Biochemist: We start from a 64-residue minibinder against an Artemisia annua protein annotated as an RNA-directed DNA polymerase with a reverse transcriptase zinc-binding domain.

The target, possibly a single domain, is: MGPSKEEETRDHCFFICPIIKIIWFRIWNWWDAPSSFNPSLLNIISGNFGFFKDKWGIKLFQAVCFTSIWHIWNWRNKICHASSEDERIAFRNEDIFPLIQRTSLLWASNRASNNRFSWKHWIHNSADLNTS

The starting binder is: NRKKKRKKMKKALDDAFEKLIDVLFKPMDSDDDDDEDLLEKAAERFIRILDEPIKMEEKEEKEQ

Folding the sequences together gives this model.
């Protein structure tokens, strides 16, 4: 039996919808994830991504993935409850990818012991964070 | 009303997300199996809250 109606709706809203898939492709490129990797809640929760060398990189990427889901929810919520068509269009056109990068850096930096991530290091060299 | 309900739902999601991130970054000195259970429980709570706006959207459509 396939996934429940709630799982299908959630999967579409957070992973499959074409606009949302663009966000995940940008996250893939940012972390050099293989093109064959498809995001799923199961893989994100388990940390089973298959391309990390240590647990630290897995934790960082999990944080990015959960931050992405959180931002997608907020973005959809703003669009859903926009007070005008002009406002709805403005929210829909918002690029949330930089917000995902900034927020995930904040959460990781505040919680990782001895970490000193710079914004530039975070957005351009996440693979280096994974290796050393 | 709906505005108050939306504020409660957003607060619930934000709280669940922060808890999930806290659990995820729990100190790695412990390789305890309990850490994996905590992450799964925190993620399940977060995921359950994600579904609530979808359910509300379905109700609003039916009421029209």
């Amino acid at each position: 039996m396939g996934p429940s109606k709630e799982e299908e709706t959630r999967d579409h809203c957070f992973f499959i919808c074409p606009i949302i898939k663009i966000i995940w492709f940008r996250i893939w490129n940012w972390w050099d994830a293989p093109s064959s990797f498809n995001p799923s809640l199961l893989n994100i929760i388990s940390g089973n991504f298959g391309f990390f060398k240590d647990k630290w990189g897995i934790k960082l990427f999990q944080a990015v993935c959960f931050t992405s889901i959180w931002h997608i929810w907020n973005w959809r919520n703003k669009i859903c409850h926009a007070s005008s068509e002009d406002e709805r269009i403005a929210f829909r056109n918002e690029d949330i990818f930089p917000l995902i990068q900034r927020t995930s850096l904040l959460w990781a930096s505040n919680r990782a012991s001895n970490n000193r991530f710079s914004w530039k290091h975070w957005i351009h060299n996440s693979a280096d964070l994974n290796t050393s | 009303n709906r505005k108050k309900k939306r504020k409660k739902m957003k607060k619930a999601l934000d709280d669940a997300f922060e808890k999930l991130i806290d659990v995820l970054f729990k100190p790695m000195d412990s390789d305890d199996d309990d850490d994996e259970d905590l992450l799964e429980k925190a993620a399940e709570r977060f995921i359950r809250i994600l579904d609530e706006p979808i359910k509300m959207e379905e109700k609003e459509e039916k009421e029209q």

How does it sit?

Structural biologist: Every structure and outcome here is a computed prediction, with no experimental measurement behind it. The binder lays two helices against a largely helical surface. The first sets L13, F17, L20, I21 and F25 along target W73, W70, F66, A63 and W107. The second puts F46, I47 and L50 against target I69, L41 and F14. Binder D22 and D51 form salt bridges with target R111 and R10.

Biochemist: Take F17V+A43V+D51V. F17 touches target F66, T67, W70 and W107, A43 meets target I45, and D51 pairs with target R10.

Structural biologist: This mutant ranks far lower, and the binder cannot be placed reliably. Losing both a large ring and a salt bridge may be responsible.

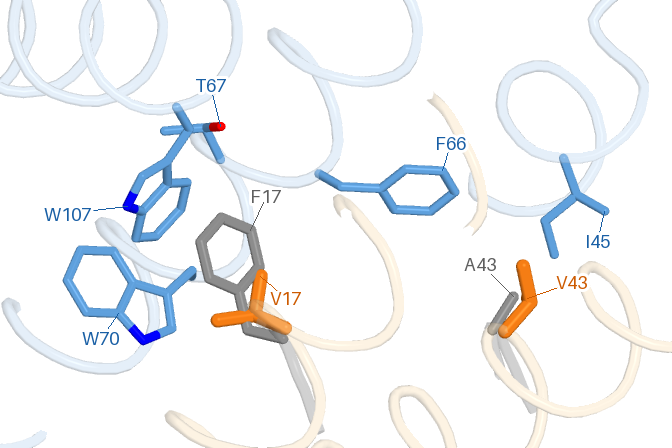
F17V and A43V near target I45, F66, W70 and W107, with old side chains gray, new ones orange and target residues blue. Only one of the repeated predictions is pictured each time, with dashes for its possible hydrogen bonds; the discussion ignores those that don't recur across predictions.

Biochemist: What about L24D+M28E+I54Q? L24 contacts target K59, Q62 and A63, M28 grazes target W56 and K59, and I54 meets target T9, R10 and C13.

Structural biologist: Computed binding drops sharply, again without a trustworthy pose. Polar replacements probably suit these packing sites poorly.

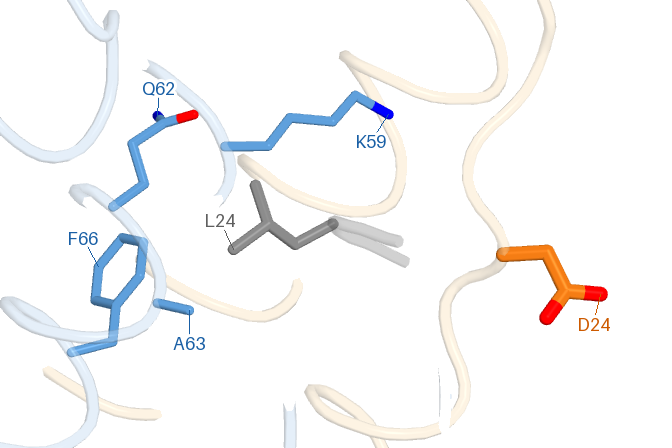
L24D, overlaid on the earlier pose, near target K59, Q62 and A63.

Biochemist: And I21M+L39Y+P53V? I21 touches target A63, W107 and R111, L39 brushes target I45 and Q62, and P53 rests on target W73.

Structural biologist: It ranks higher and becomes the current lead. Y39 lies against target I45 and F66, hydrogen bonding to Q62 and the I45 backbone. M21 keeps target A63 and W107, and V53 keeps W73. Tyrosine's reach may help, as may removing a helical proline, but neither is isolated.

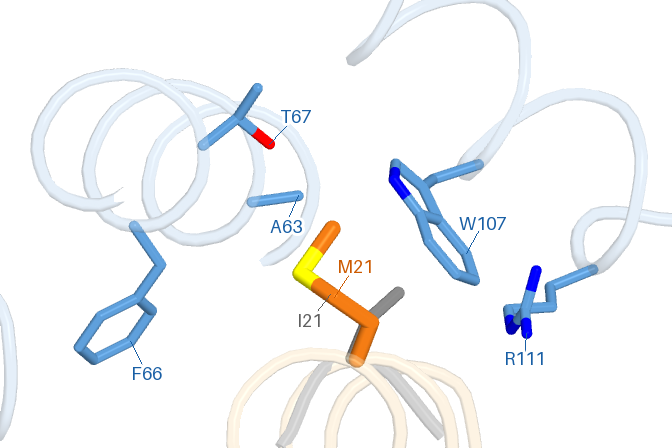
I21M near target A63, W107 and R111.

Biochemist: On that lead, M21Y+K26Q+K55R? M21 sits on target A63 and W107, K26 skims target K59, and binder K55 pairs with target E6.

Structural biologist: The ranking holds, so the lead stays. Y21 adds contact with target R111 and a hydrogen bond to T67, while R55 preserves the salt bridge. The ring apparently fits without net benefit.

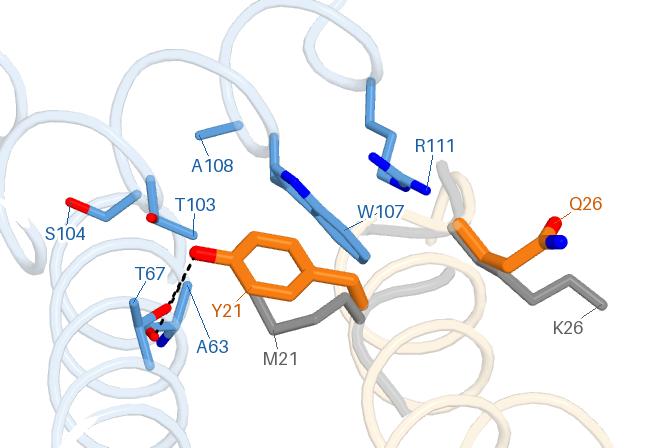
M21Y and K26Q with target A63, T67, W107 and R111.

Biochemist: K10E+M28V+Y39Q? K10 engages target W73 and N74, M28 target K55, W56 and K59, and Y39 target I45, Q62 and F66.

Structural biologist: Computed binding is about the same, and nothing is kept. E10 and Q39 hydrogen bond to target N77 and K59 respectively, while V28 hardly reaches. Binder E36 gains a salt bridge to target K55, so polar contacts may offset lost packing.

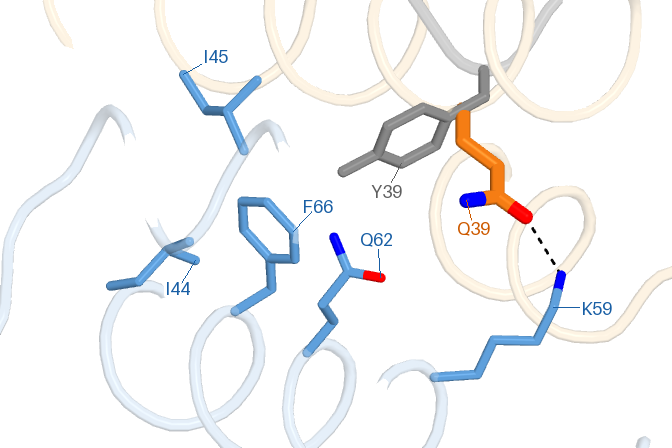
Y39Q near target I45, K59, Q62 and F66.

Biochemist: How about F17M+L20I+F25L? F17 lies among the target's aromatics, L20 touches target F66, and F25 spans target W56, L60, A63, A108 and R111.

Structural biologist: It ranks level with the current lead, which stays. M17 still reaches target F66, W70 and W107, I20 keeps F66, and L25 retains most neighbors. Sizeable hydrophobic side chains seem sufficient here.

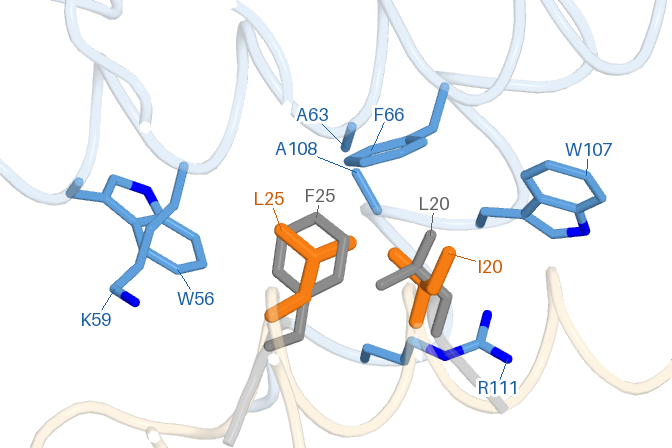
F25L and L20I with target W56, A63, F66 and R111.

Biochemist: L24I+D29R+E57S? L24 touches target Q62 and A63, with a backbone hydrogen bond to K59. D29 has no steady partner, and E57 pairs with target R76.

Structural biologist: The modelled interaction gets stronger, making this the current lead. I24 nestles against target K59, A63 and F66, S57 meets target W73, and R29 stays free. Isoleucine's branching may fit better, though all three substitutions could contribute.

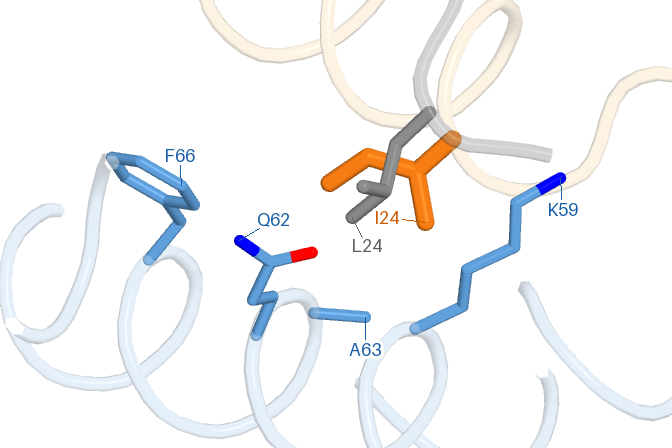
L24I near target K59, A63 and F66.

Biochemist: K10M+M28Q+Y39Q? K10 now grazes target N74, M28 touches target K59, and Y39 holds target I45, Q62 and F66.

Structural biologist: The calculation has no real preference, so the lead stands. M10 meets target W73, Q28 only brushes K59, and Q39 hydrogen bonds to target K59 and Q62. Glutamine again seems an adequate replacement for tyrosine.

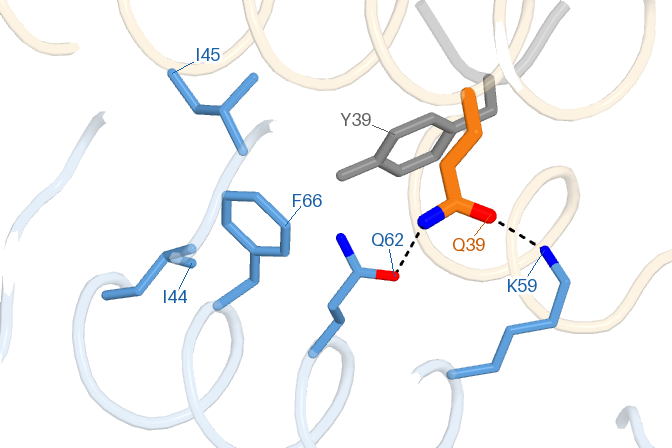
Y39Q with target I45, K59 and Q62.

Biochemist: M28A+L38K+E61L? Of these, only M28 has a steady contact, with target K59.

Structural biologist: Computed binding hardly moves, and the lead is unchanged. A28 skims target K59, L61 skims target C80, and K38 finds no partner. These side chains probably contribute little.

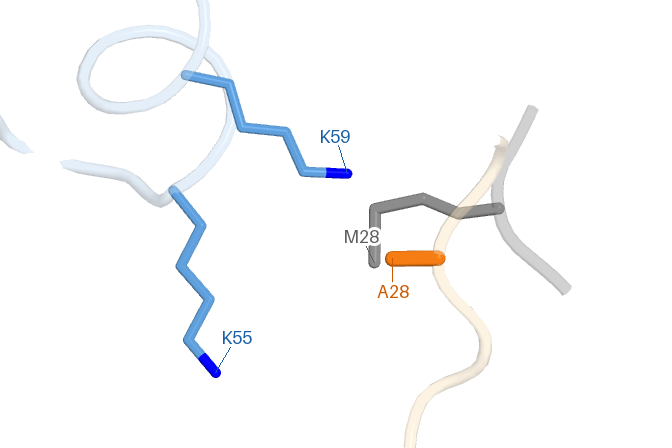
M28A near target K55 and K59.

Biochemist: R6G+E18D+D51Q? R6 hydrogen bonds to target H81, E18 leans on target W107, and D51 pairs with target R10.

Structural biologist: This one is disfavored. G6 loses contact, D18 scarcely reaches target W107, and Q51 touches R10 without the salt bridge. Several small losses plausibly add up.

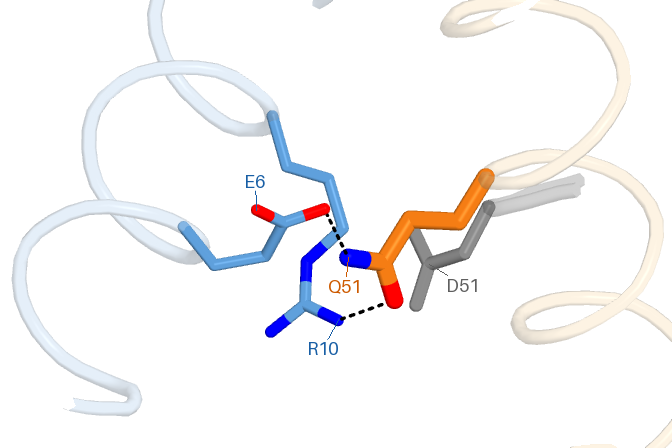
D51Q near target E6 and R10.

Biochemist: R6N+L13Y+V53I+S57M? R6 holds target H81, and the other three touch target W73.

Structural biologist: It ranks lower. N6 hydrogen bonds to target N77, and Y13 to the backbone of target I69 and W70. I53 keeps target W73, while M57 moves to R76. Binder F46 loses target W70, suggesting that the added bulk disturbs nearby packing.

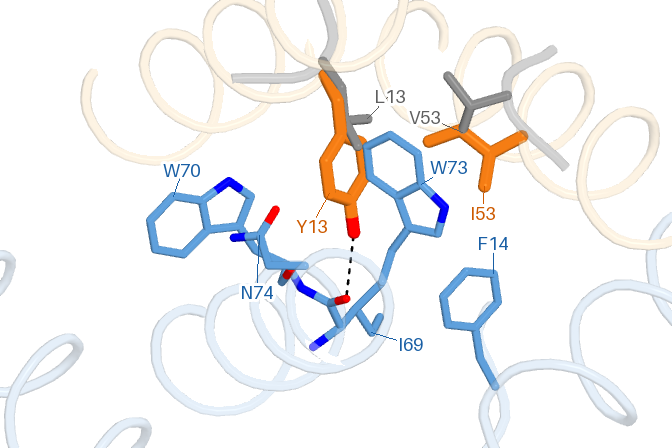
L13Y and V53I near target I69, W70 and W73.

Biochemist: L20A+V53L+E60Y? L20 rests on target F66, V53 on target W73, and E60 hydrogen bonds to target H81.

Structural biologist: The modelled interaction gets much weaker. A20 and Y60 lack steady contacts, and L53 only grazes target W73. Alanine is probably too short to cover target F66, though it may share the blame.

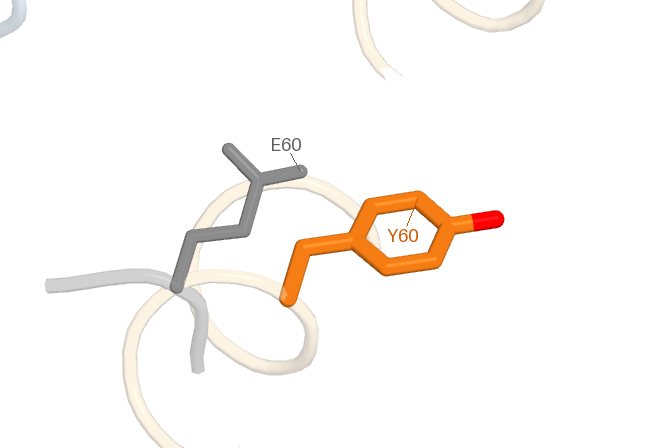
E60Y, with the old binder overlaid on the new pose and no target residue near enough to draw.

Biochemist: R6N+K10S+D14L? R6 engages target H81, K10 brushes target N74, and D14 hydrogen bonds to target W70.

Structural biologist: Computed binding goes down. N6 barely reaches target N77 and H81, S10 meets W73, and L14 touches W70 without a hydrogen bond. The lost polar contacts may explain it.

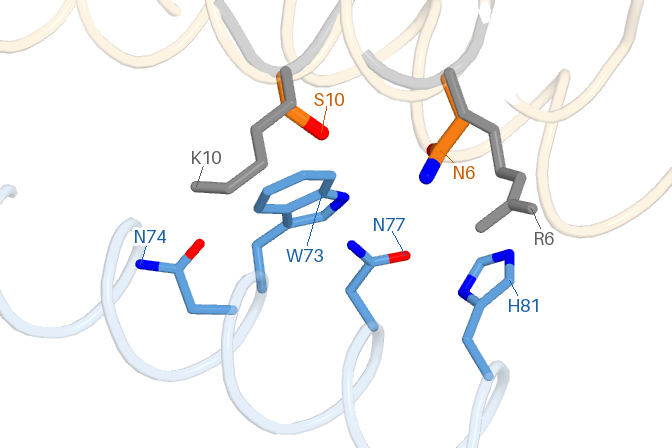
R6N and K10S near target W73, N74, N77 and H81.

Biochemist: R6Q+E18Q+L20W+I24W? The first three touch target H81, W107 and F66 respectively, and I24 meets target K59, A63 and F66.

Structural biologist: The calculation strongly disfavors it. Q6 keeps target H81, Q18 adds hydrogen bonds to target R111, and both tryptophans reach F66. However, binder M21 and F25 lose target W107, so the big rings may displace the helix.

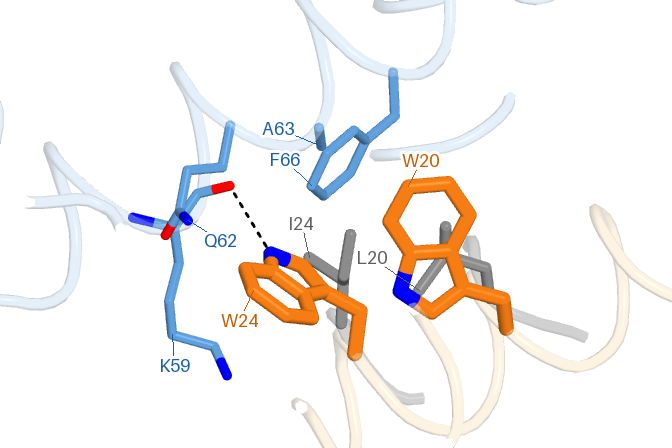
I24W and L20W near target K59, Q62 and F66.

Biochemist: F25Y+P27A+V53I+E58L? F25 sits among target W56, L60, A63, W107, A108 and R111. P27 is free, V53 touches target W73, and E58 hydrogen bonds to target T9.

Structural biologist: Computed binding goes up, and this becomes the current lead. Y25 keeps those neighbors except W56, I53 stays on target W73, and L58 meets target K5. A27 touches target K59, and both it and binder S30 make backbone hydrogen bonds with target K55. Removing proline may let the helix end settle, though that substitution is not tested alone.

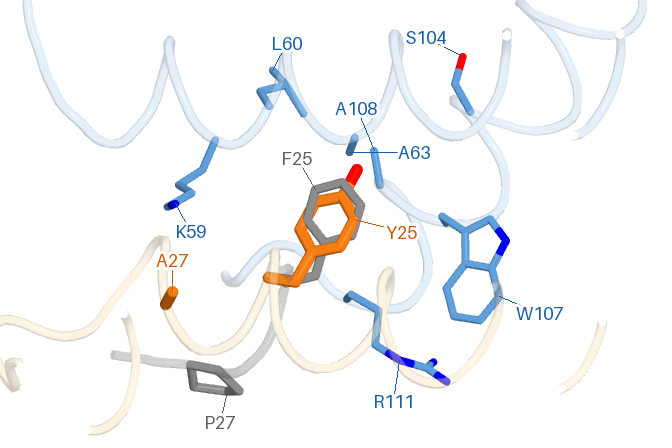
F25Y and P27A near target K59, L60, W107 and R111.

Biochemist: M21I+I24Q+A27F+S30D? M21 contacts target A63 and W107, I24 target K59 and A63, and both A27 and S30 target K55.

Structural biologist: It ranks far lower. I21 adds target R111, Q24 hydrogen bonds to target K59 and Q62, F27 lies against target K55 and K59, and D30 disengages. Losing both backbone bonds with target K55 and making position 24 polar are plausible costs.

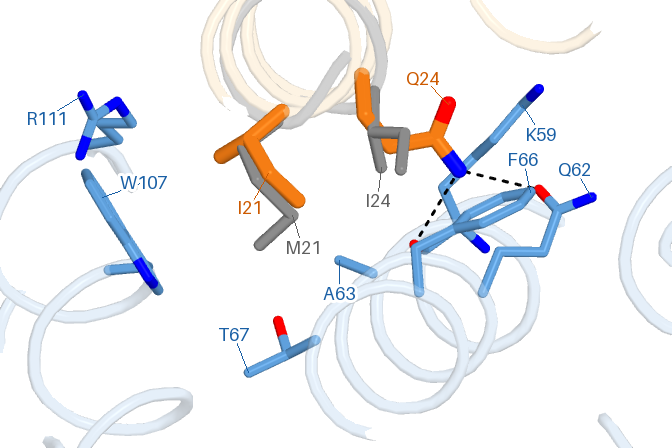
I24Q and M21I near target K59, Q62, A63 and W107.

Biochemist: Y39S+A43E+K55V? Y39 covers target I45, Q62 and F66, A43 touches target F66, and binder K55 meets target E6.

Structural biologist: The modelled interaction weakens. S39 only hydrogen bonds to target K59, while E43 and V55 keep the same neighbors. Serine probably covers too little, and glutamate puts charge against a hydrophobic ring.

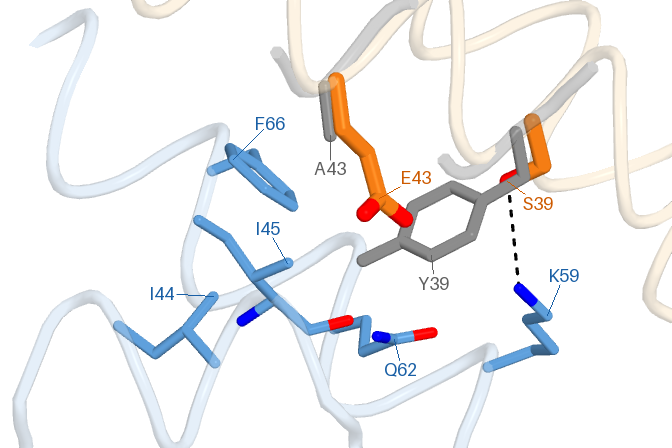
Y39S and A43E near target I45, K59, Q62 and F66.

Biochemist: K10L+L20A+R29L? K10 rests on target W73, L20 on target F66, and R29 grazes target R111 and S113.

Structural biologist: Computed binding falls steeply. L10 shifts to target N77 and H81, and L29 gains target L60, A108 and A112, but A20 loses contact. Both mutants containing L20A fall far, which implicates it without isolating it.

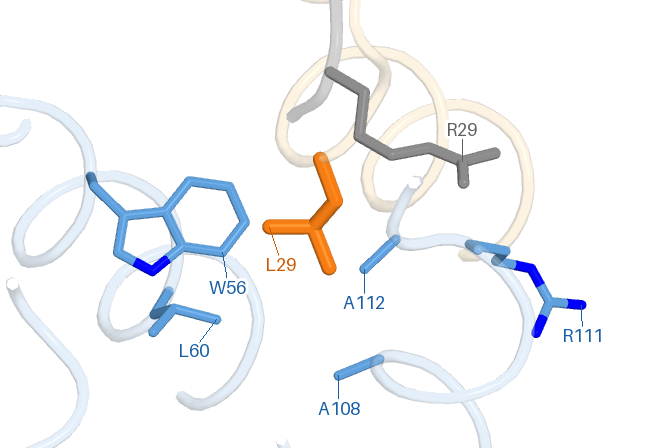
R29L, with the old binder overlaid on the new pose, near target L60, A108 and A112.

Biochemist: Which design ranks highest overall?

Structural biologist: The one carrying I21M+L24I+F25Y+P27A+D29R+L39Y+P53I+E57S+E58L, which ranks far above the start and has a confidently predicted interface: NRKKKRKKMKKALDDAFEKLMDVIYKAMRSDDDDDEDLYEKAAERFIRILDEIIKMSLKEEKEQ

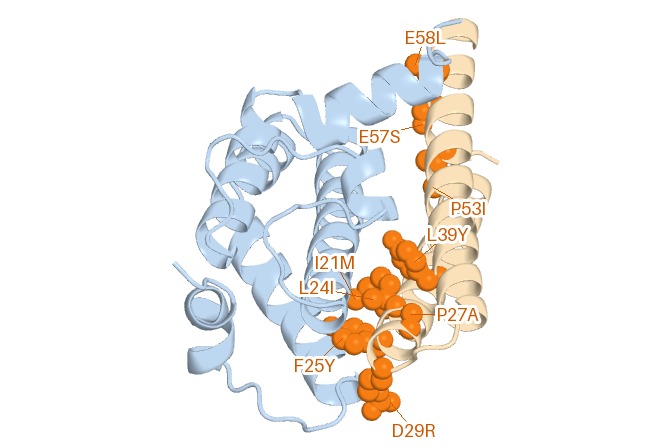
The final complex, with the target pale blue, the binder pale orange and side chains that differ from the start as orange spheres.

Biochemist: So what does this target want from a binder?

Structural biologist: The substitutions come in groups, so individual preferences are inferences. The predictions favor sizeable hydrophobic or aromatic side chains at binder 17, 21 and 25, facing target W70, A63 and W107, and medium aliphatic ones at 20 and 24, near target F66 and A63. Binder F46, I47, L50, I53 and I54 extend that nonpolar face, while position 39 suits a hydrogen-bonding residue with reach, such as tyrosine or glutamine.

Around this core, they favor keeping binder R6, D14, D22 and D51 paired with target H81, W70, R111 and R10, and replacing the prolines at 27 and 53. They disfavor mutants that shrink 17 to valine, 20 to alanine or 39 to serine, make 24 polar, or put tryptophan at both 20 and 24.